The target is the epoxide hydrolase EphG from Mycobacteriaceae.

Target sequence: MTYSTLELAALTPAQTVTRFLEAAQNGDTDFAESVLDENLVYQNVGLPTIHGRRAALKVFEPLKRPGFGFEVQIHRTTTNGNTVMNERHDAIVLGPLRLQFWVCGVFEVSDRGTITLWRDYFDMFDMFKATLRGLIAIPLPALRPSF

Starting antibody Fv, with heavy (HC) and light (LC) chains each numbered sequentially: VH: EVQLVESGGGLVQPGGSLRLSCAASGFTLSKDVMNWVRQAPGKGLEWVGEIDEFNSKLTTHYAESVKGRFTISRDDSKNSLYLQMNSLKTEDTAVYYCAREKVEQRSDDPTQLPSDPWGQGTTVTVSS VL: DIVMTQTPLSLSVTPGQPASISCKSSQSVLSELGVTFLNWVLQKPGQSPQRLIYEGSRRDSGVPDRFSGSGSGTDFTLKISRVEAEDVGVYYCMQYYNLRTFGQGTKLEIK

Modelled complex:
């Protein structure tokens, strides 16, 4: 816990969200955990809502294993007040399996510089295709998706 | 209107105790970083201590000159900040100010934010 | 503690002329996220202090644009492009990177 209230609040909402996703990708757990609000609402649309920072972090704990990870390629970001929206590709890396799919995210950032809402929209058919490609690419590495 | 009003100053003998109060109005005190700052007669500003709450974790910090003798607290129900001063010394003689450091996310909005006034100060005199 | 050293300690300026106040810190006040933890504070005669500049260069609300702050992690400058009579008082720099420490103050007077 090395970040102060004043330091986090000095970032713009867009900076906060972008740095959070980069921290998640790079394994910077100190920043990622500092910027999530205690009462975070974490949503993957179509699935049950996850409430609280602790519960959300448990979802990501398996990705900390060697050979596992989270990667992100942000294509564009826009803001309206404290609301940040981005269009991106996410990749969930589970060893030889790489699941790469489209995401549109909506985030809310508090006046204290913490993320209070993280809602990802993704298409279930795109996810199905990403899963199929990821599985096929295990024995056929030339098909492995990349950014 | 944002206001901070200090009270509780007075004359105290060395070794005595005194409790200062700072009543806040126009904002919620617990959402910002709050400070005590003092100014000895004819001297510059000296920071005394801070109190902040981040993700439900309350923290306080003190200048070395007052550490162990002064305690900062707050009462959220009264929207008030307190400075308990024990083992007072003559060098603690000063005007004491409470001051807000507003916690505010950086905005792309071109308008400037309102200035945060300090309180008017309350005088503490430590003399035999 | 981080020591803040101001120069000059006293400054006499003809109205309309520029003024410059230097503040140096004993160690960097630039955070890992790139935030400069430096304020400039003015105390006018008989008044409580008021913040002018935060984060090294950002003006507080209501502060005229003739005031500007600049600097790097250890060397900071407050500039007043055209000094006015209402600008008299004592100017302090303050770091808030680790605890909070004020400089000695610079008294600005009108000649």
């Amino acid at each position: 816990m090395t970040y102060s209230t004043l330091e986090l609040a000095a970032l713009t909402p867009a900076q906060t969200v972008t740095r959070f996703l980069e921290a998640a990708q790079n394994g910077d757990t100190d920043f990622a955990e500092s910027v999530l609000d205690e009462n975070l609402v974490y949503q993957n649309v179509g699935l049950p809502t996850i409430h609280g920072r602790r519960a959300a972090l448990k979802v990501f704990e398996p990705l900390k294993r060697p050979g596992f990870g989270f990667e992100v390629q942000i294509h564009r970001t826009t803001t309206n007040g404290n609301t940040v929206m981005n269009e991106r590709h996410d990749a969930i890396v589970l060893g030889p399996l790489r699941l790469q799919f489209w995401v549109c995210g909506v985030f809310e950032v508090s006046d204290r510089g913490t993320i209070t809402l993280w809602r990802d929209y993704f298409d279930m058919f795109d996810m199905f295709k990403a899963t199929l490609r990821g599985l096929i690419a295990i024995p056929l590495p030339a098909l492995r998706p990349s950014f | 209107e944002v206001q901070l009003v200090e009270s509780g100053g007075g004359l105290v003998q060395p070794g005595g105790s005194l409790r200062l109060s700072c009543a806040a109005s126009g904002f919620t005190l617990s959402k910002d970083v709050m400070n005590w700052v003092r100014q000895a007669p004819g001297k510059g500003l000296e920071w005394v201590g801070e109190i902040d709450e981040f993700n439900s974790k309350l923290t306080t910090h003190y200048a070395e000159s007052v550490k162990g003798r002064f305690t900062i607290s707050r009462d959220d129900s009264k929207n008030s900040l307190y400075l308990q001063m024990n083992s007072l010394k003559t060098e603690d003689t000063a005007v004491y100010y409470c001051a807000r450091e507003k916690v505010e996310q950086r905005s792309d909005d071109p308008t400037q934010l309102p200035s945060d006034p300090w309180g008017q100060g309350t005088t503490v005199t430590v003399s035999s | 503690d981080i020591v803040m050293t101001q120069t000059p300690l006293s400054l006499s300026v003809t109205p309309g002329q520029p003024a410059s106040i230097s503040c140096k810190s004993s160690q960097s006040v630039l955070s890992e996220l790139g935030v400069t933890f430096l304020n400039w504070v003015l105390q006018k005669p008989g008044q409580s202090p008021q913040r002018l500049i935060y984060e090294g260069s950002r003006r507080d609300s209501g502060v005229p644009d003739r005031f500007s702050g600049s600097g790097s992690g250890t060397d900071f400058t407050l500039k007043i492009s055209r000094v006015e009579a209402e600008d008299v008082g004592v100017y302090y720099c303050m770091q808030y990177y680790n605890l909070r420490t004020f400089g000695q103050g610079t008294k600005l007077e009108i000649k």

All structures and outcomes here come from calculation, and none has been measured in an experiment.

LC Glu32, in CDR-L1, only grazes target Tyr3 and Glu7. What happens with histidine in place of Glu32?

Result: Predicted affinity is about the same, and the starting design remains the running best. The histidine rests against target Met1, while HC Gln105 gains a hydrogen bond to the backbone of target Leu11. Trading one peripheral contact for another near the target's N-terminus probably counts for little.

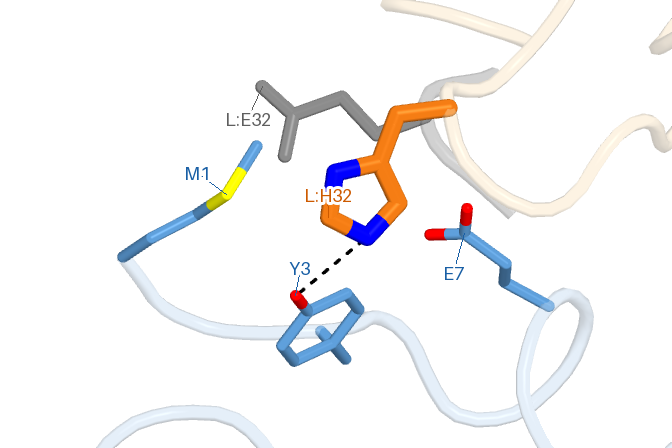
Histidine (orange) in place of LC Glu32 (gray), with target Met1, Tyr3 and Glu7 in blue. Each close-up shows one of several predicted models, with close polar atoms joined by dashes; the text goes by what most predictions agree on, which may be fewer bonds.

In the same loop, LC Val35 lies against target Ala10. How does isoleucine in place of Val35 fare?

Result: The calculation has no real preference, so valine stays. Isoleucine meets the same alanine, and its extra carbon appears to find nothing more to cover.

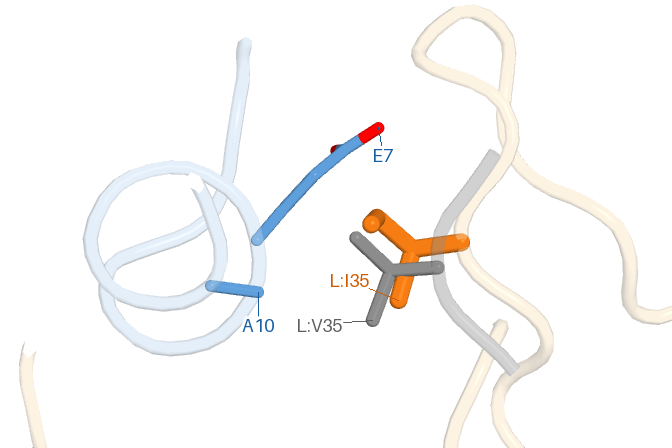
Isoleucine in place of LC Val35, near target Glu7 and Ala10.

HC Ser56, in CDR-H2, forms a hydrogen bond with target Glu38. What is the effect of threonine in place of Ser56?

Result: The modelled interaction holds steady, and serine is retained. Threonine preserves the bond and adds some packing against Glu38. The hydroxyl common to both residues is likely the useful part.

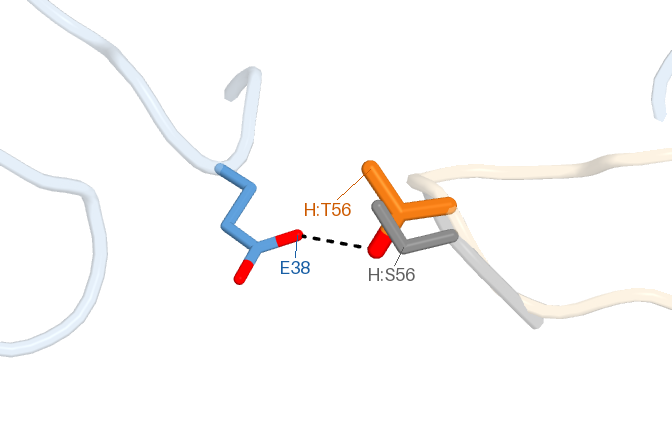
Threonine in place of HC Ser56, beside target Glu38.

HC Asp108, in CDR-H3, makes only glancing contact with target Thr12 and Thr79. Does histidine in place of Asp108 alter the prediction?

Result: Predicted affinity hardly moves, and the change is set aside. Histidine has no lasting contact with the target. Elsewhere, HC Gln105 bonds to the backbone of target Leu11 and HC Ser107 meets target Pro13, while LC Leu33 loses its backbone hydrogen bond to target Glu7. These shifts may roughly cancel.

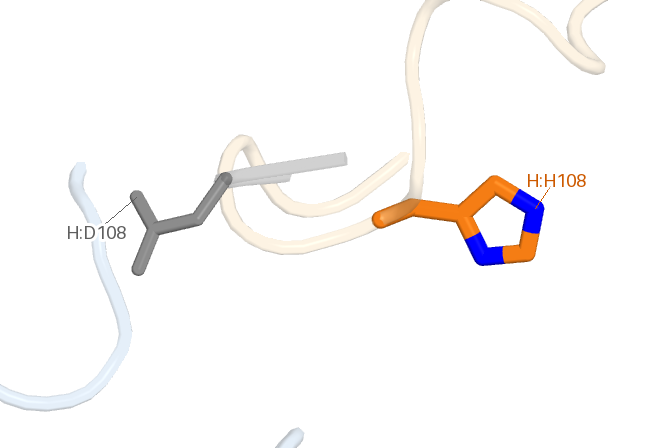
Histidine in place of HC Asp108, with the old binder laid onto the new pose and no target residue close enough to show.

LC Leu33 nestles among target Tyr3, Glu7, Leu11, Arg19 and Phe31, and its backbone forms hydrogen bonds with Glu7 and Arg19. What follows from valine in place of Leu33?

Result: The variant ranks level with the running best, which keeps leucine. Valine still touches target Glu7 and Leu11 and retains the backbone bond to Arg19, but no longer reaches the aromatic rings. Target Glu7 now bonds to the backbone of LC Glu32 and releases its bond to LC Ser31. HC Gln105 gains bonds to the backbone of target Leu11 and Gly113 while leaving Val109. The rearranged bonding may offset the lost packing.

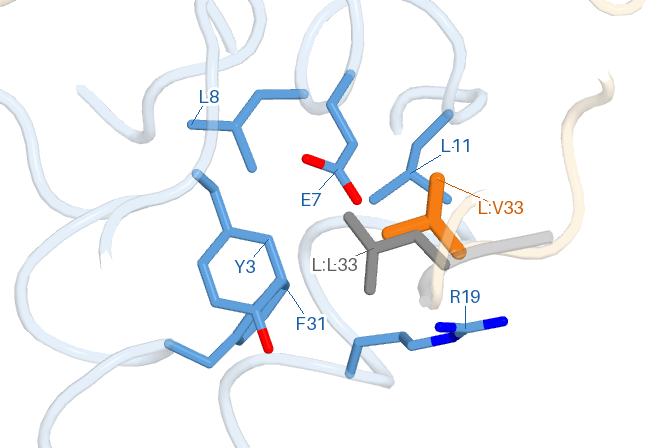
Valine in place of LC Leu33, among target Tyr3, Glu7, Leu11, Arg19 and Phe31.

The ring of HC Phe54, in CDR-H2, sits against target Thr5, Leu8 and Thr114. How does the calculation treat histidine in place of Phe54?

Result: The change is favored by the calculation and enters the running best. Histidine forms hydrogen bonds with target Thr5 and the backbone of Ser34. Further bonds to the target backbone appear, from HC Asn55 to Leu36 and from HC Gln105 to Leu11 and Gly113. A smaller ring with polar nitrogens probably suits this site because it can engage groups that phenylalanine can only cover.

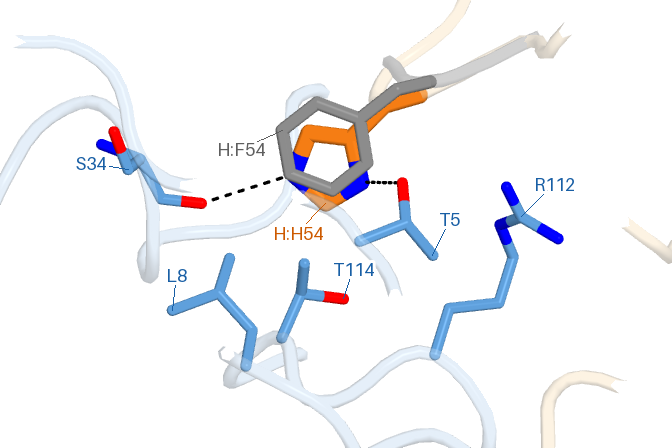
Histidine in place of HC Phe54, with target Thr5, Leu8, Ser34 and Thr114.

LC Phe37, in CDR-L1, leans on target Glu7. With HC His54 now present, what does leucine in place of Phe37 do?

Result: Predicted affinity increases, and this variant becomes the running best. Leucine keeps the contact with Glu7. LC Glu55 comes to rest on target Ala10, although LC Leu33 loses its backbone bond to Glu7. One plausible explanation is that a less bulky side chain lets the light chain settle more comfortably against this target helix.

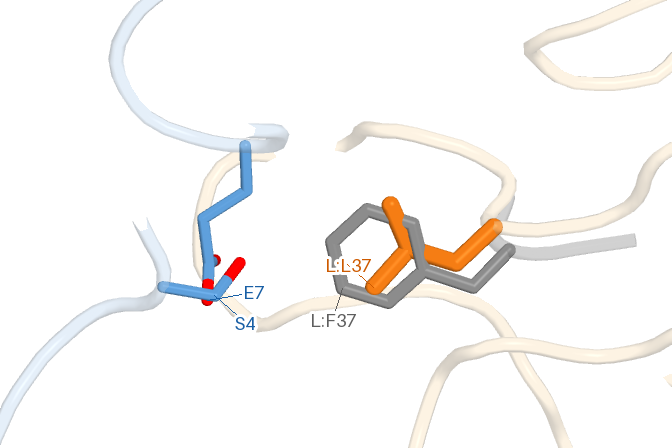
Leucine in place of LC Phe37, near target Ser4 and Glu7.

HC Asn55, in CDR-H2, forms hydrogen bonds with the backbone of target Leu36 and Glu38 and touches Asp37, Glu38 and Arg53. What comes of valine in place of Asn55?

Result: The modelled interaction is about as strong as before, and asparagine stays. Valine cannot make the side-chain bonds and touches only target Arg53. Those bonds may bring little net gain, since an amide must give up water to form them.

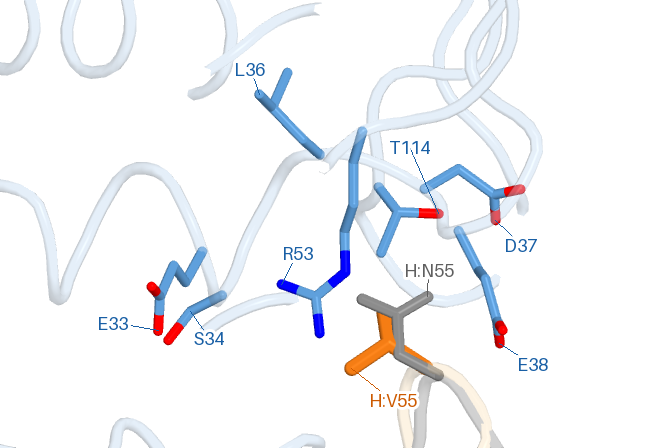
Valine in place of HC Asn55, with target Leu36, Asp37, Glu38 and Arg53.

In the running best, HC Asp108 now has a hydrogen bond to target Thr79. How does threonine in place of Asp108 compare?

Result: The two come out about even in the calculation, so aspartate is kept. Threonine makes no persistent target contact, which suggests that the bond to Thr79 is dispensable.

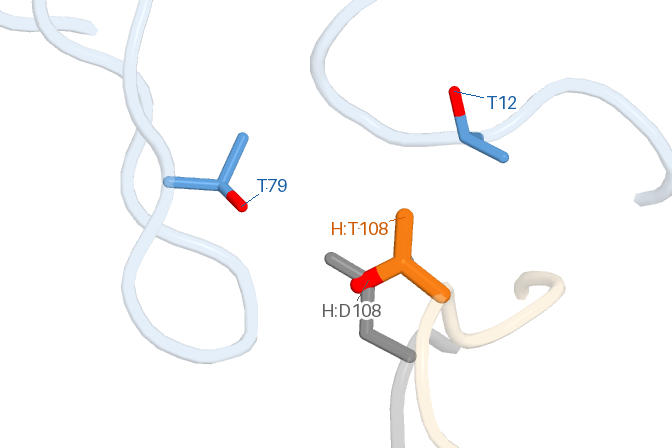
Threonine in place of HC Asp108, near target Thr12 and Thr79.

HC Asn55 still bonds to the backbone of target Leu36 and Glu38, beside Asp37 and Arg53. What about leucine in place of Asn55?

Result: Predicted affinity is essentially unchanged, and the running best stands. Leucine lies against target Ser34 and Asp37, and LC Glu55 loses touch with target Ala10. As with valine, nonpolar contact seems able to substitute for the amide's bonds without improving on them.

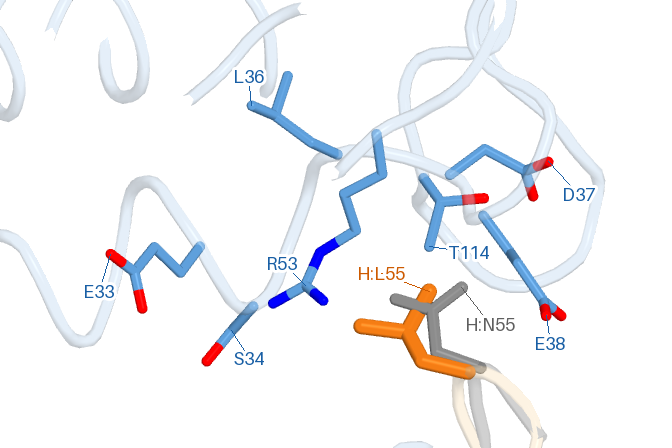
Leucine in place of HC Asn55, with target Ser34, Leu36, Asp37, Glu38 and Arg53.

HC Val103, in CDR-H3, fits against target Thr5 and Arg112. How does the interface respond to tyrosine in place of Val103?

Result: The modelled interaction gets weaker, so valine remains. Tyrosine spreads across target Thr5, Leu6, Ala9, Asp111 and Arg112 and forms a hydrogen bond with Arg112, while HC Asn55 gains one to target Arg53. However, the main-chain bond between HC Arg106 and target Ala9 disappears. The large ring probably displaces the loop, costing more than its added contacts return.

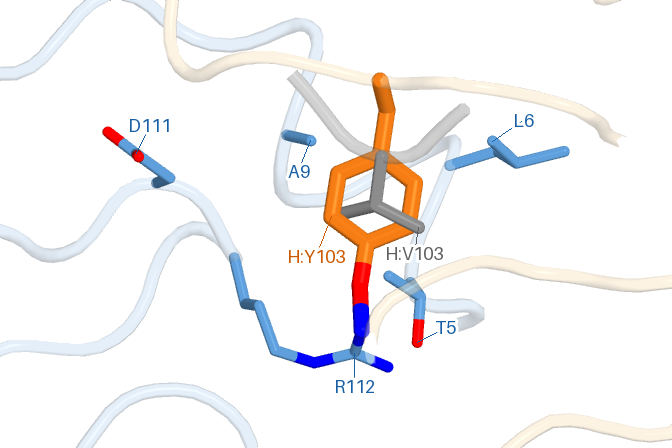
Tyrosine in place of HC Val103, among target Thr5, Leu6, Ala9, Asp111 and Arg112.

HC Gln105, in CDR-H3, bonds to the backbone of target Leu11 and Gly113, touches Pro13 and Asp111, and pairs its main chain with that of Asp111. What is predicted for arginine in place of Gln105?

Result: The calculation neither favors nor disfavors it, and glutamine is retained. Arginine stays against target Pro13 and Asp111 but makes none of the hydrogen bonds. The contacts do not explain why this loss is tolerated.

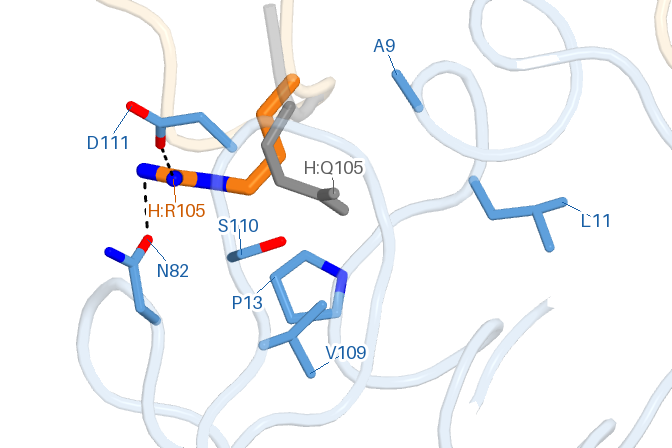
Arginine in place of HC Gln105, with target Leu11, Pro13, Val109 and Asp111.

HC Asp108 continues to bond with target Thr79. Where does serine in place of Asp108 rank?

Result: It ranks alongside the running best and is not carried forward. Serine forms a hydrogen bond with target Asp111 instead. Together with the histidine and threonine variants, this suggests that the position contributes little whichever partner it finds.

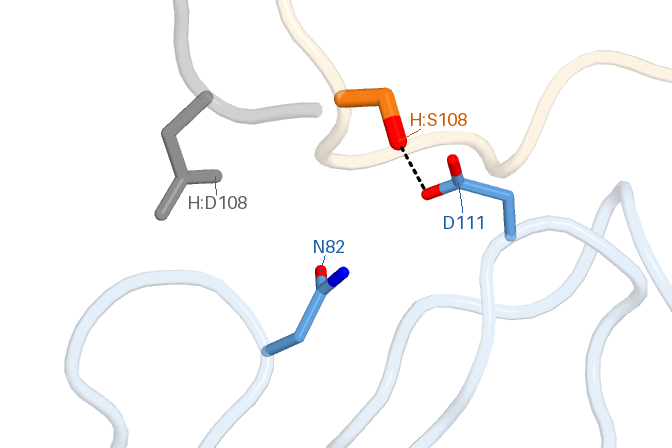
Serine in place of HC Asp108, near target Asn82 and Asp111, with the old binder laid onto the new pose.

HC Pro110, in CDR-H3, has no stable contact with the target. What happens with aspartate in place of Pro110?

Result: The modelled interaction gets stronger, and the change joins HC His54 and LC Leu37 in the running best. Aspartate makes no stable target contact either, and the only addition is HC Gln105 resting against target Gly113. The effect is presumably indirect. Removing proline's backbone constraint may let the loop seat better, though the contacts alone cannot establish that.

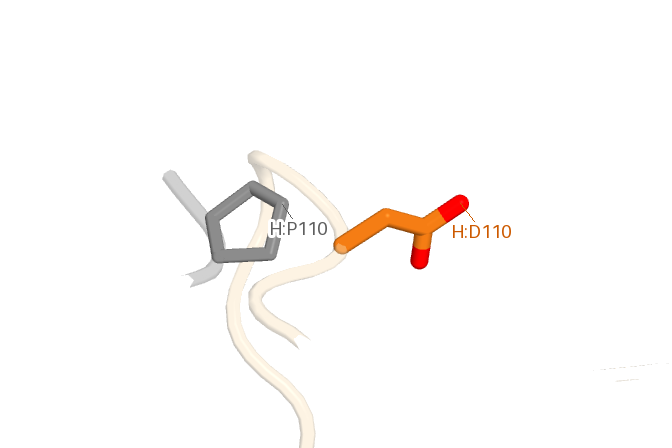
Aspartate in place of HC Pro110, with the old binder laid onto the new pose and no target residue near enough to draw.

LC Leu99, in CDR-L3, also lacks a steady partner on the target. What does glycine in place of Leu99 bring?

Result: No clear difference in predicted affinity emerges, and leucine stays. Glycine likewise makes no lasting contact, so this side chain seems to matter little to the interface.

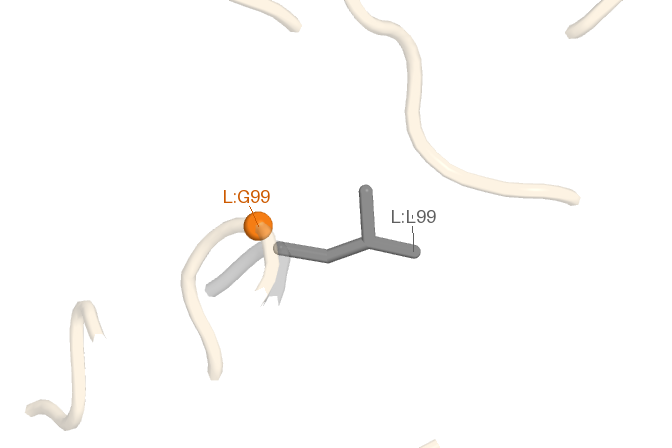
Glycine in place of LC Leu99, with no target residue close enough to show.

HC Gln105 now touches target Pro13, Val109, Asp111 and Gly113, with its hydrogen bonds to the backbone of Leu11, Asp111 and Gly113 intact. How does lysine in place of Gln105 fare?

Result: The modelled interaction is much the same, so glutamine is kept. Lysine bonds to target Thr16 and the backbone of Leu8 and Leu11, preserves the main-chain pairing with Asp111, and extends the packing to Ala9, Leu11 and Thr12. The cost of partly burying a charge may cancel these gains.

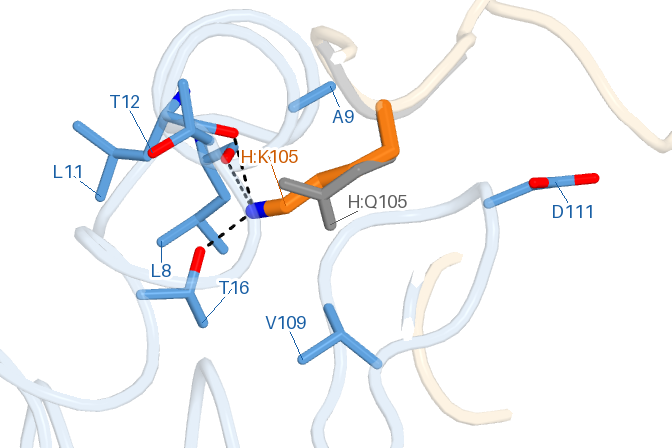
Lysine in place of HC Gln105, with target Leu8, Leu11, Thr16 and Asp111.

The best design overall has histidine in place of HC Phe54, aspartate in place of HC Pro110 and leucine in place of LC Phe37. The calculation favors it over the start by a large margin and models its interface with confidence.

Its sequence: VH: EVQLVESGGGLVQPGGSLRLSCAASGFTLSKDVMNWVRQAPGKGLEWVGEIDEHNSKLTTHYAESVKGRFTISRDDSKNSLYLQMNSLKTEDTAVYYCAREKVEQRSDDDTQLPSDPWGQGTTVTVSS VL: DIVMTQTPLSLSVTPGQPASISCKSSQSVLSELGVTLLNWVLQKPGQSPQRLIYEGSRRDSGVPDRFSGSGSGTDFTLKISRVEAEDVGVYYCMQYYNLRTFGQGTKLEIK

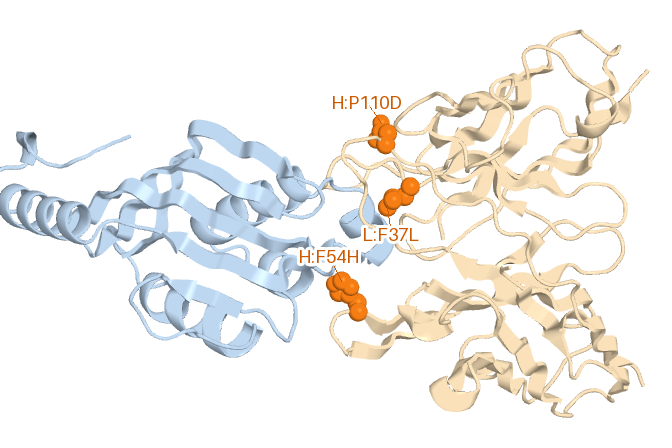
The whole final complex, with the target in pale blue, the binder in pale orange and the side chains that differ from the start as orange spheres.

The predictions favor a binder that covers the target's helix from Thr5 to Ala10 and holds the loop around Asp111 and Arg112. HC Asp52 links these regions, with a hydrogen bond to Thr5 and a salt bridge to Arg112. HC Val33 and LC Tyr96 cover target Leu6, LC Ser31 bonds to target Glu7, and the main chains of HC Gln105 and Arg106 pair with those of target Asp111 and Ala9, respectively.

Around this core, the preferred side chains are modest in size: a polar ring at HC 54 that reaches the backbone of target Ser34, leucine over phenylalanine at LC 37 beside target Glu7, and a compact valine at HC 103. Aspartate is favored over proline at HC 110, even without direct contact. The substitutions tried at HC 55, 56, 105 and 108 and at LC 32, 33, 35 and 99 leave predicted affinity about where it is. The change to avoid is a bulky ring such as tyrosine at HC 103, where touching more of the target comes with a lost main-chain bond and a weaker modelled interaction.